# Shaping a minibinder against a Rhizophagus exonuclease domain-containing protein

The target was an exonuclease domain-containing protein from Rhizophagus.

Target sequence: MSIKEPLVWIDCEMTGLDIKNDHIIEVAVLITDGDLNIIAEGPDFVIHQSKEVMDGMGDWCKKHHGESGLTSAVLDSNITTSEASNQIIEFLKKHIPKSKVAPLAELLTLVL

Starting binder: RYFRMAQQGNNVEIELRAGEKPTEEDLEEMEDFIRSFLDGGEILSSSELPNDEDILEAREYTVRDSDGDEWSVTVLWDN

A model of the two together, with the target as the first chain:
Amino acid sequence: MSIKEPLVWIDCEMTGLDIKNDHIIEVAVLITDGDLNIIAEGPDFVIHQSKEVMDGMGDWCKKHHGESGLTSAVLDSNITTSEASNQIIEFLKKHIPKSKVAPLAELLTLVL
Amino acid sequence: RYFRMAQQGNNVEIELRAGEKPTEEDLEEMEDFIRSFLDGGEILSSSELPNDEDILEAREYTVRDSDGDEWSVTVLWDN
């Protein structure tokens, strides 16, 4: 039996490049084995941000997220950062050891 | 604009679409971020990794968490 630990992947779309000051607007989680076979598909949340935040993005972000439809989805979403974080943490607890969840939970708290 | 993280055991990879090389301030902010998500971790070493036209800066950090466990954190700043 393989001893390879699973990989946890967290992908975030953001309003800009500053982890501390920009906002996450979409977060998706995926768990694979060491050979990149999908073990579990986690949630993919579009997270609400205000029109003021979305209007404050740089031109590249406004164009890119507007064209993809993400800006509209963000404005329409009812999902908060706290709700997304909590649900992602619960998902991770089902699939990885507790000792490996804690750093991910802290990371999510810092970025969300 | 994106932030991606992958974790396997005590190995973490963080990938950012930065568009330019990190400044010294950006590097300090990343170190603070690493120390924070590893619960007050101590950075034991840091070193540059090879980069190319698609990866503007790459660094590897060895970090000891508050429990004494060692982590390898790799950070990539993408073009």

All structures and outcomes here are computer predictions, untested by experiment.

## The paired strand

The first mutant combined F3L and E29H. Binder F3 shared a backbone hydrogen bond with target C12 and nestled against target C12, I19 and V111, while binder E29 sat near the like-charged target D18. With both mutations applied, predicted binding stayed flat. L3 kept the backbone bond but packed only against V111, and H29 grazed target K20. Lost packing and relieved repulsion may have cancelled out. The starting design remained the parent, the best design so far.

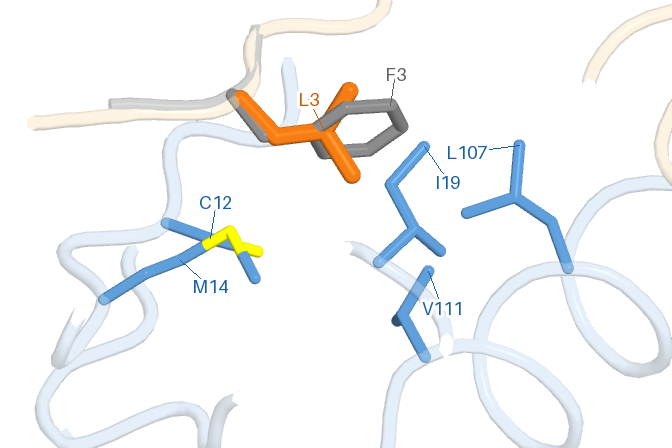
F3L beside target C12, I19 and V111, with the old side chain gray, the new one orange and target residues blue. Only one of the repeated predictions is pictured each time, with dashes for its possible hydrogen bonds; a bond that most other predictions lack is treated as absent in the text.

Next, M5Q was paired with E29A. Binder M5, on the first strand, bonded to the backbone of target I10 and leaned on target L104 and L107. The pair made for a worse predicted binder. Q5 lost L104, A29 made no lasting contact, and the links from binder F3 to target I19 and binder R4 to target D11 were disrupted. A polar amide probably suits this greasy patch poorly, though neither mutation was tested alone.

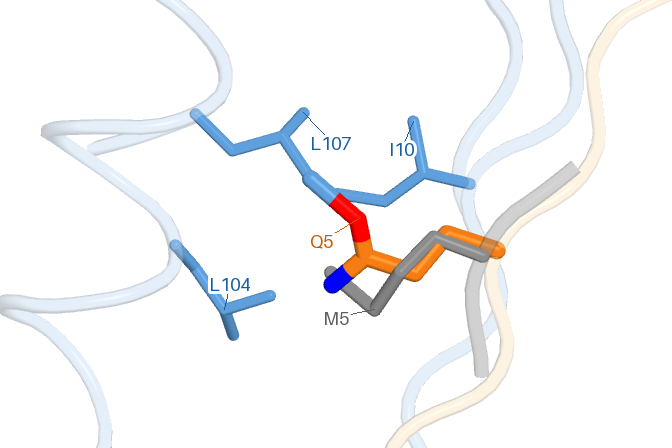
M5Q with target I10, L104 and L107.

A6R and Q8I changed the same strand, where A6 rested on target W9, and Q8 touched target E5 and L7 and hydrogen-bonded to the E5 backbone. When the binder took on both, its modelled engagement was severely impaired. No reliable bound arrangement emerged, so there were no new contacts to interpret.

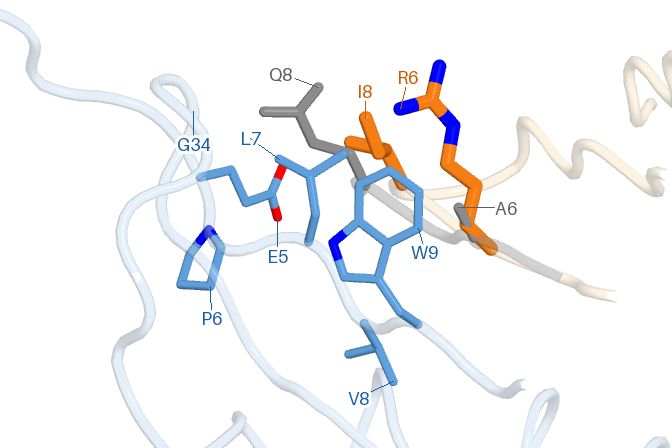
A6R and Q8I near target E5, L7 and W9.

Q8I was then tried alone, replacing the amide beside target E5 and L7. It hindered predicted binding, though less than the pair had. I8 still touched L7 but lost E5, suggesting that the glutamine's hydrogen bond mattered. The comparison also implicated A6R in the larger loss, perhaps because arginine crowded target W9.

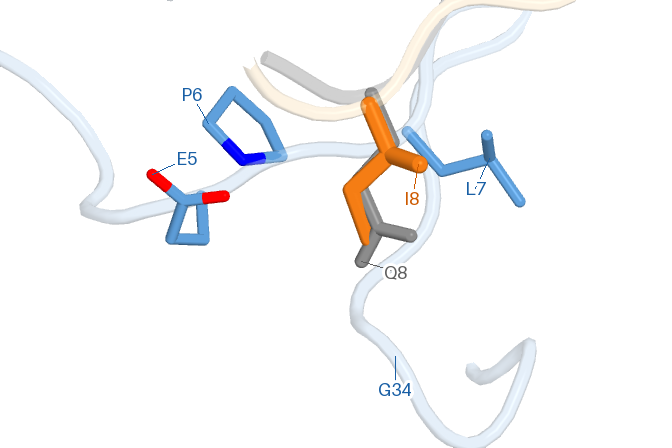
Q8I alongside target E5, P6 and L7.

M5I put a branched hydrophobic residue where methionine had met target L104 and L107. Its computed affinity came out ahead of the parent's, and it became the new parent. I5 kept the bond to target I10 and the L107 contact but let go of L104, so contacts alone did not explain the gain. Isoleucine's preference for strands may have steadied the pairing.

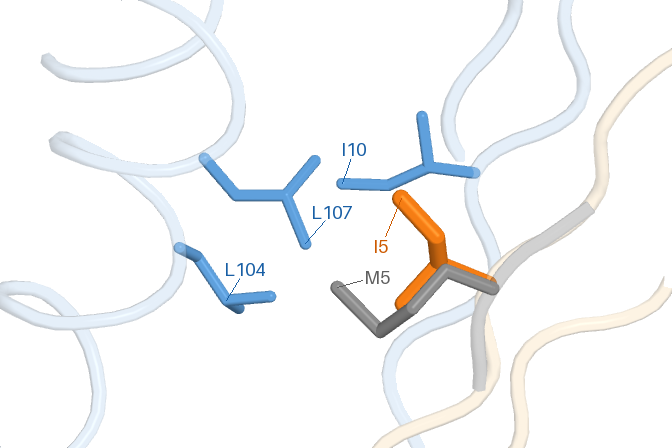
M5I among target I10, L104 and L107.

## Around the target's L17 and I19 loop

F3M came with G19D. Binder F3 lay against target C12, I19 and V111, while binder G19, in a loop, had no regular partner. With these mutations applied, predicted binding went up, and both were carried forward. M3 retained the ring's contacts, and D19 brushed target L17. Flexible methionine may have fitted more comfortably while preserving reach that leucine lacked, but the credit could belong to either mutation.

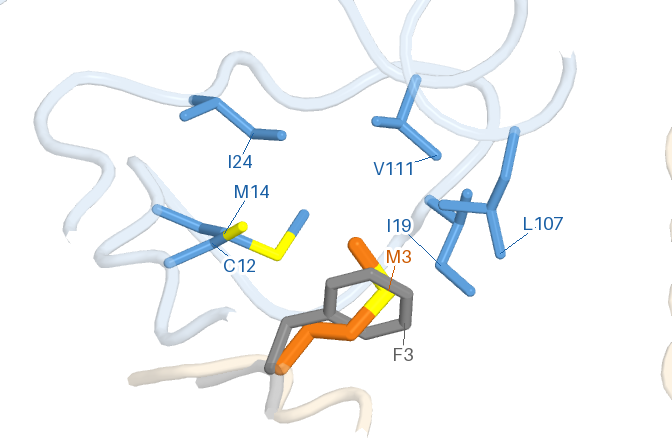
F3M with target C12, M14, I19 and V111.

Y2S and L16V shrank two side chains. Binder Y2 skimmed target C12, E13 and M14, and binder L16, on the second strand, pressed against target I19. Together they made for a worse binder in the prediction. S2 still grazed C12 and E13, but V16 lost its hold on the target. Valine was probably too short to reach I19.

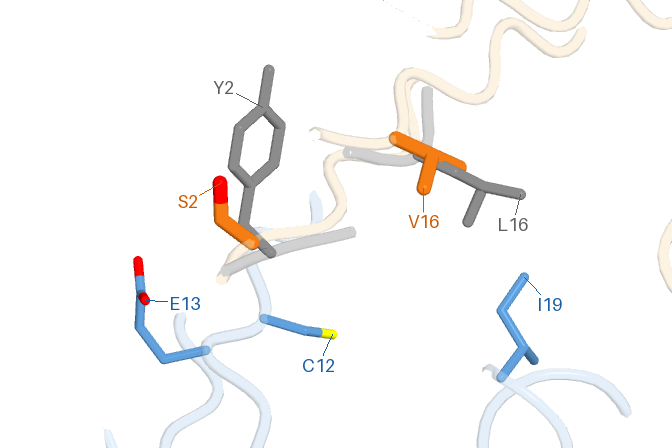
Y2S and L16V near target C12, E13 and I19.

R17K and A18L both faced target L17, which binder R17 packed against and binder A18 touched lightly. Once the binder took them on, its expected engagement was impaired. The roles reversed, with L18 making the firm contact and K17 the faint one. The added leucine may not have made up for the packing that arginine had supplied.

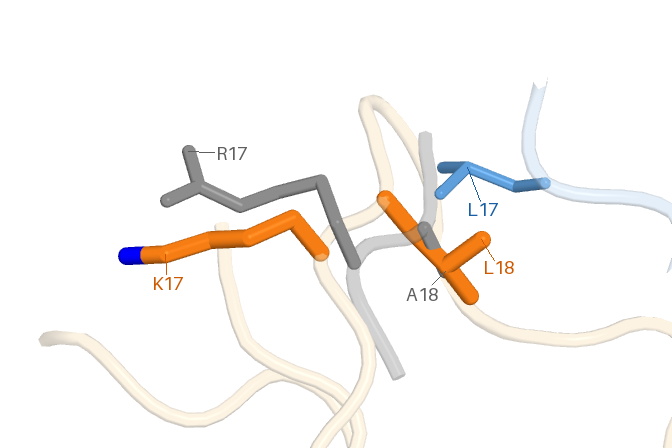
R17K and A18L around target L17.

## The strand's ends and the neighboring helix

Y2W enlarged the ring that skimmed target C12, E13 and M14, and Q8R replaced the glutamine at target E5 and L7. The combination was binding-neutral in the model. R8 preserved glutamine's contacts, including the hydrogen bond that isoleucine had lost. W2 bonded to the C12 backbone and spread over a target patch including M14, L17, W60 and C61. However, binder R1 lost its hold on M14, W60 and C61, so one set of contacts may simply have replaced another.

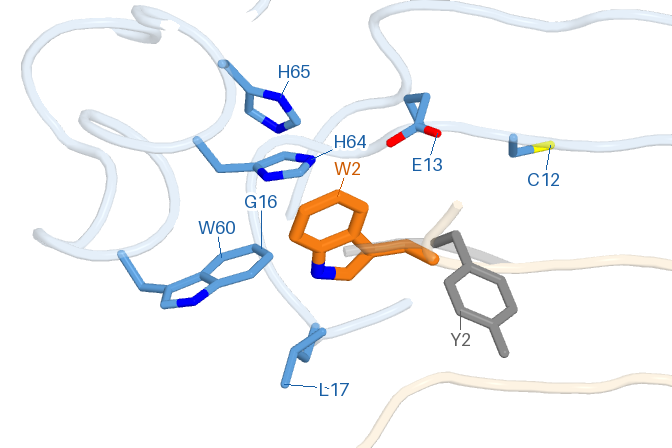
Y2W with target E13, L17, W60, H64 and H65.

R4L and E29V each removed a charge. Binder R4 lay against target W9 and formed a salt bridge with target D11, while binder E29 just reached target K20. Predicted affinity came out far behind the parent's. L4 bonded to the target I10 backbone and touched target V111, V29 brushed target L17 and I19, and binder R1 lost its bond to target M14. Losing the salt bridge may have let the strand slip, although E29V could have contributed.

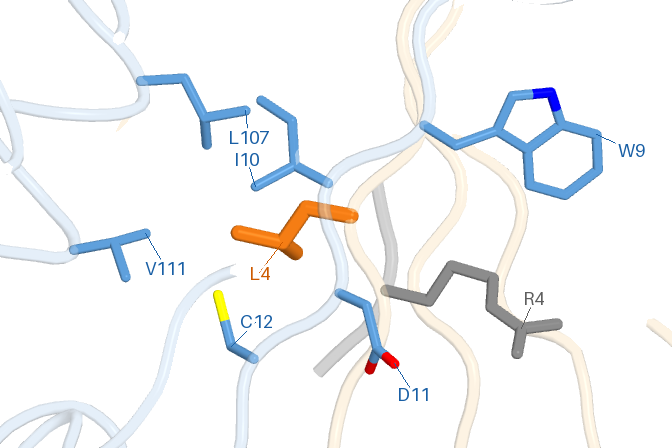
R4L with target W9, I10, D11 and V111.

F37W enlarged a residue on the binder's helix that sat against target E106 and L107. With this mutation applied, modelled binding went down. W37 kept both contacts and added a hydrogen bond to the target P103 backbone, but binder F33 lost L107 and binder L38 lost P103. The bigger ring apparently gained its bond at its neighbors' expense.

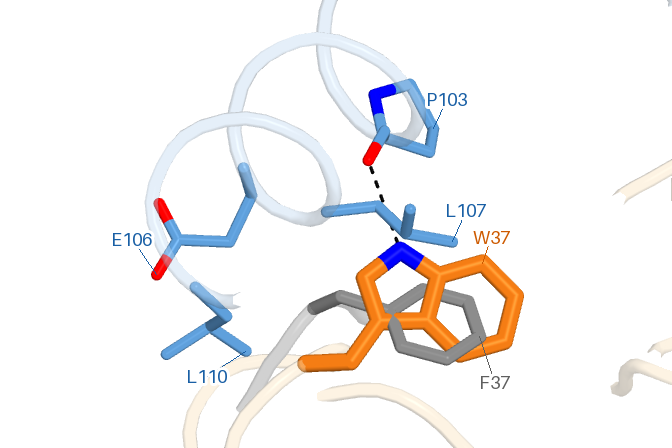
F37W against target P103, E106, L107 and L110.

## The binder's N-terminus

Y2S returned on its own, removing the ring that lightly touched target C12, E13 and M14. It made for an essentially unchanged predicted binder and was not kept. S2 stayed in faint contact with C12 and E13. The tyrosine therefore seemed dispensable, which pointed to L16V as the likely cause of the earlier pair's loss.

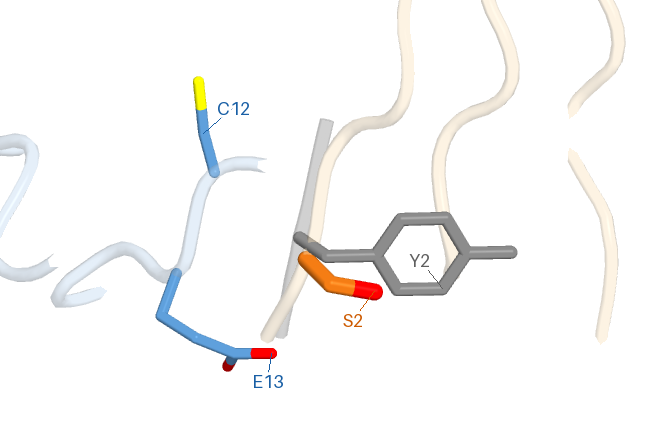
Y2S next to target C12 and E13.

R1L altered the binder's tip, which bonded to the target M14 backbone and covered target G16, L17, W60 and C61. When the binder took on leucine, its predicted engagement was preserved, and the parent stayed in place. L1 settled against target D11 instead, with a backbone hydrogen bond to target E13. The tip seemed to have more than one workable position.

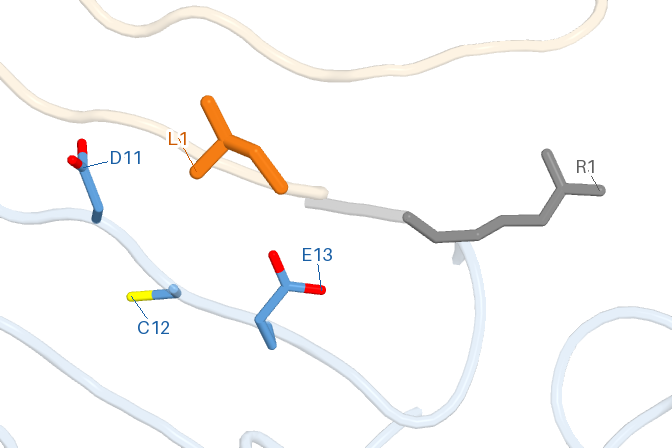
R1L near target D11, C12 and E13, with the old binder overlaid on the new pose.

M3I was combined with N10D. Binder M3 contacted target C12, I19 and V111, and binder N10, in a loop, hydrogen-bonded to target K100. The pair hindered computed binding. D10 formed a salt bridge with K100, while I3 kept its backbone bond but traded methionine's packing partners for target M14. The branching that suited position 5 may have fitted poorly here, though the aspartate's effect was not separated.

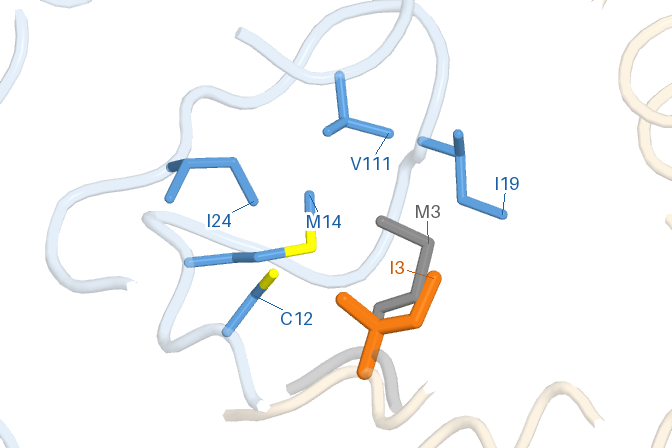
M3I among target C12, M14, I19 and V111.

R1W and E29Q replaced the arginine lying over target G16, L17, W60 and C61, and the glutamate near target K20. Expected affinity came out behind the parent's. W1 reproduced arginine's contacts, Q29 hydrogen-bonded to target D18, and binder F33 picked up target I19. These contacts offered no clear reason for the decline.

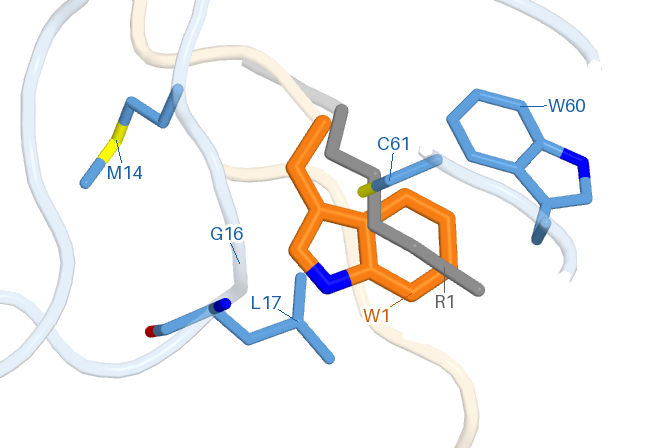
R1W with target M14, L17, W60 and C61.

## The hydrophobic patch at target L107

I5F and A18Y introduced rings where binder I5 met target L107 and binder A18 grazed target L17. With both applied, predicted binding fell. F5 added packing against target I10 and V111, Y18 still only grazed L17, and binder F33 gained target I19. More contact did not mean a better fit, possibly because a ring crowded its surroundings. Both mutants that enlarged A18 fared worse, so either site could have been responsible.

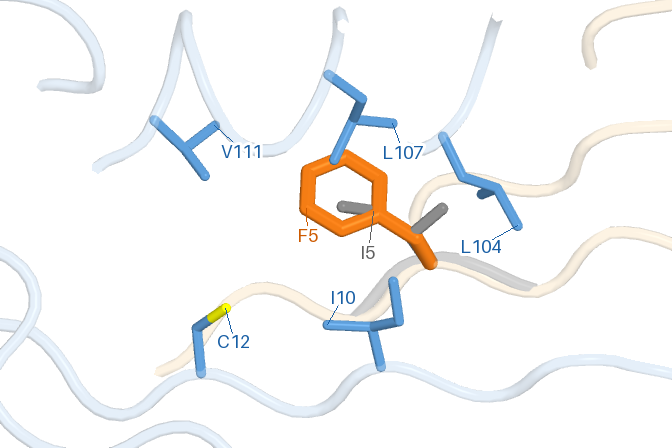
I5F with target I10, L104, L107 and V111.

Y2S was next paired with F33M. Binder Y2 skimmed target C12, E13 and M14, while F33, on the binder's helix, rested on target L107, L110 and V111. The pair made for a better predicted binder and was kept. M33 held L107 and L110 but released V111. S2 now bonded to the backbones of C12 and M14 and packed against E13 and M14, while binder R1 moved to target D11 and E13. Since Y2S alone had been neutral, F33M seemed to make the difference, perhaps by giving the serine-bearing strand room to settle.

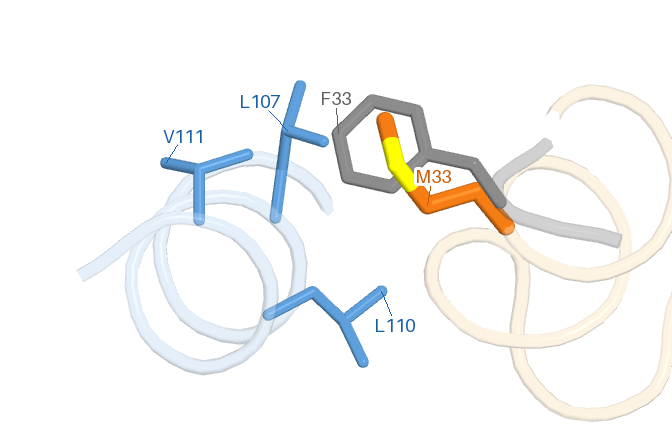
F33M against target L107, L110 and V111.

## The whole interface

The best design carried Y2S, F3M, M5I, G19D and F33M. It was predicted to bind far better than the starting design, with a confidently modelled interface.

Final binder: RSMRIAQQGNNVEIELRADEKPTEEDLEEMEDMIRSFLDGGEILSSSELPNDEDILEAREYTVRDSDGDEWSVTVLWDN

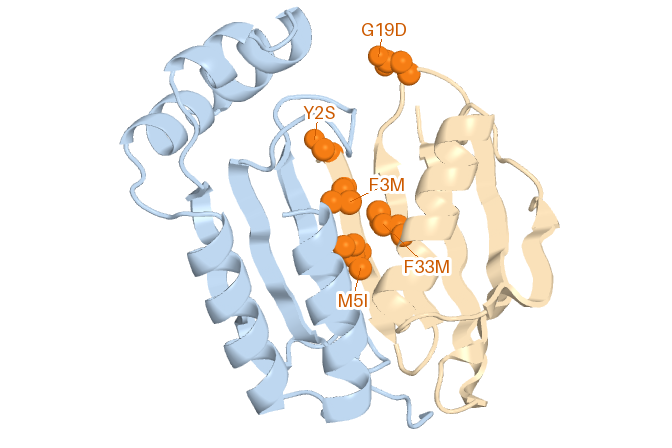
The final complex, with the target pale blue, the binder pale orange and the side chains that differ from the start as orange spheres.

The predictions favored a binder strand that paired with the target backbone at V8, I10 and C12, backed by a helix covering target P103, L107 and L110. On the strand's hydrophobic side, they preferred flexible methionine at binder position 3 and branched isoleucine at 5. On the binder's helix, they favored methionine at 33, alongside a small serine at strand position 2, and phenylalanine over tryptophan at 37.

Elsewhere on the binder, the predictions favored keeping R4 for its salt bridge to target D11, a small residue at 6, a hydrogen bond donor at 8, and leucine at 16 to reach target I19. Position 1 tolerated leucine, and no mutant involving position 29 came out ahead. They argued against a polar residue at 5, hydrophobic replacements at 4 or 8, and extra bulk at 5, 6, 18 or 37, although several of these warnings rested on paired mutations.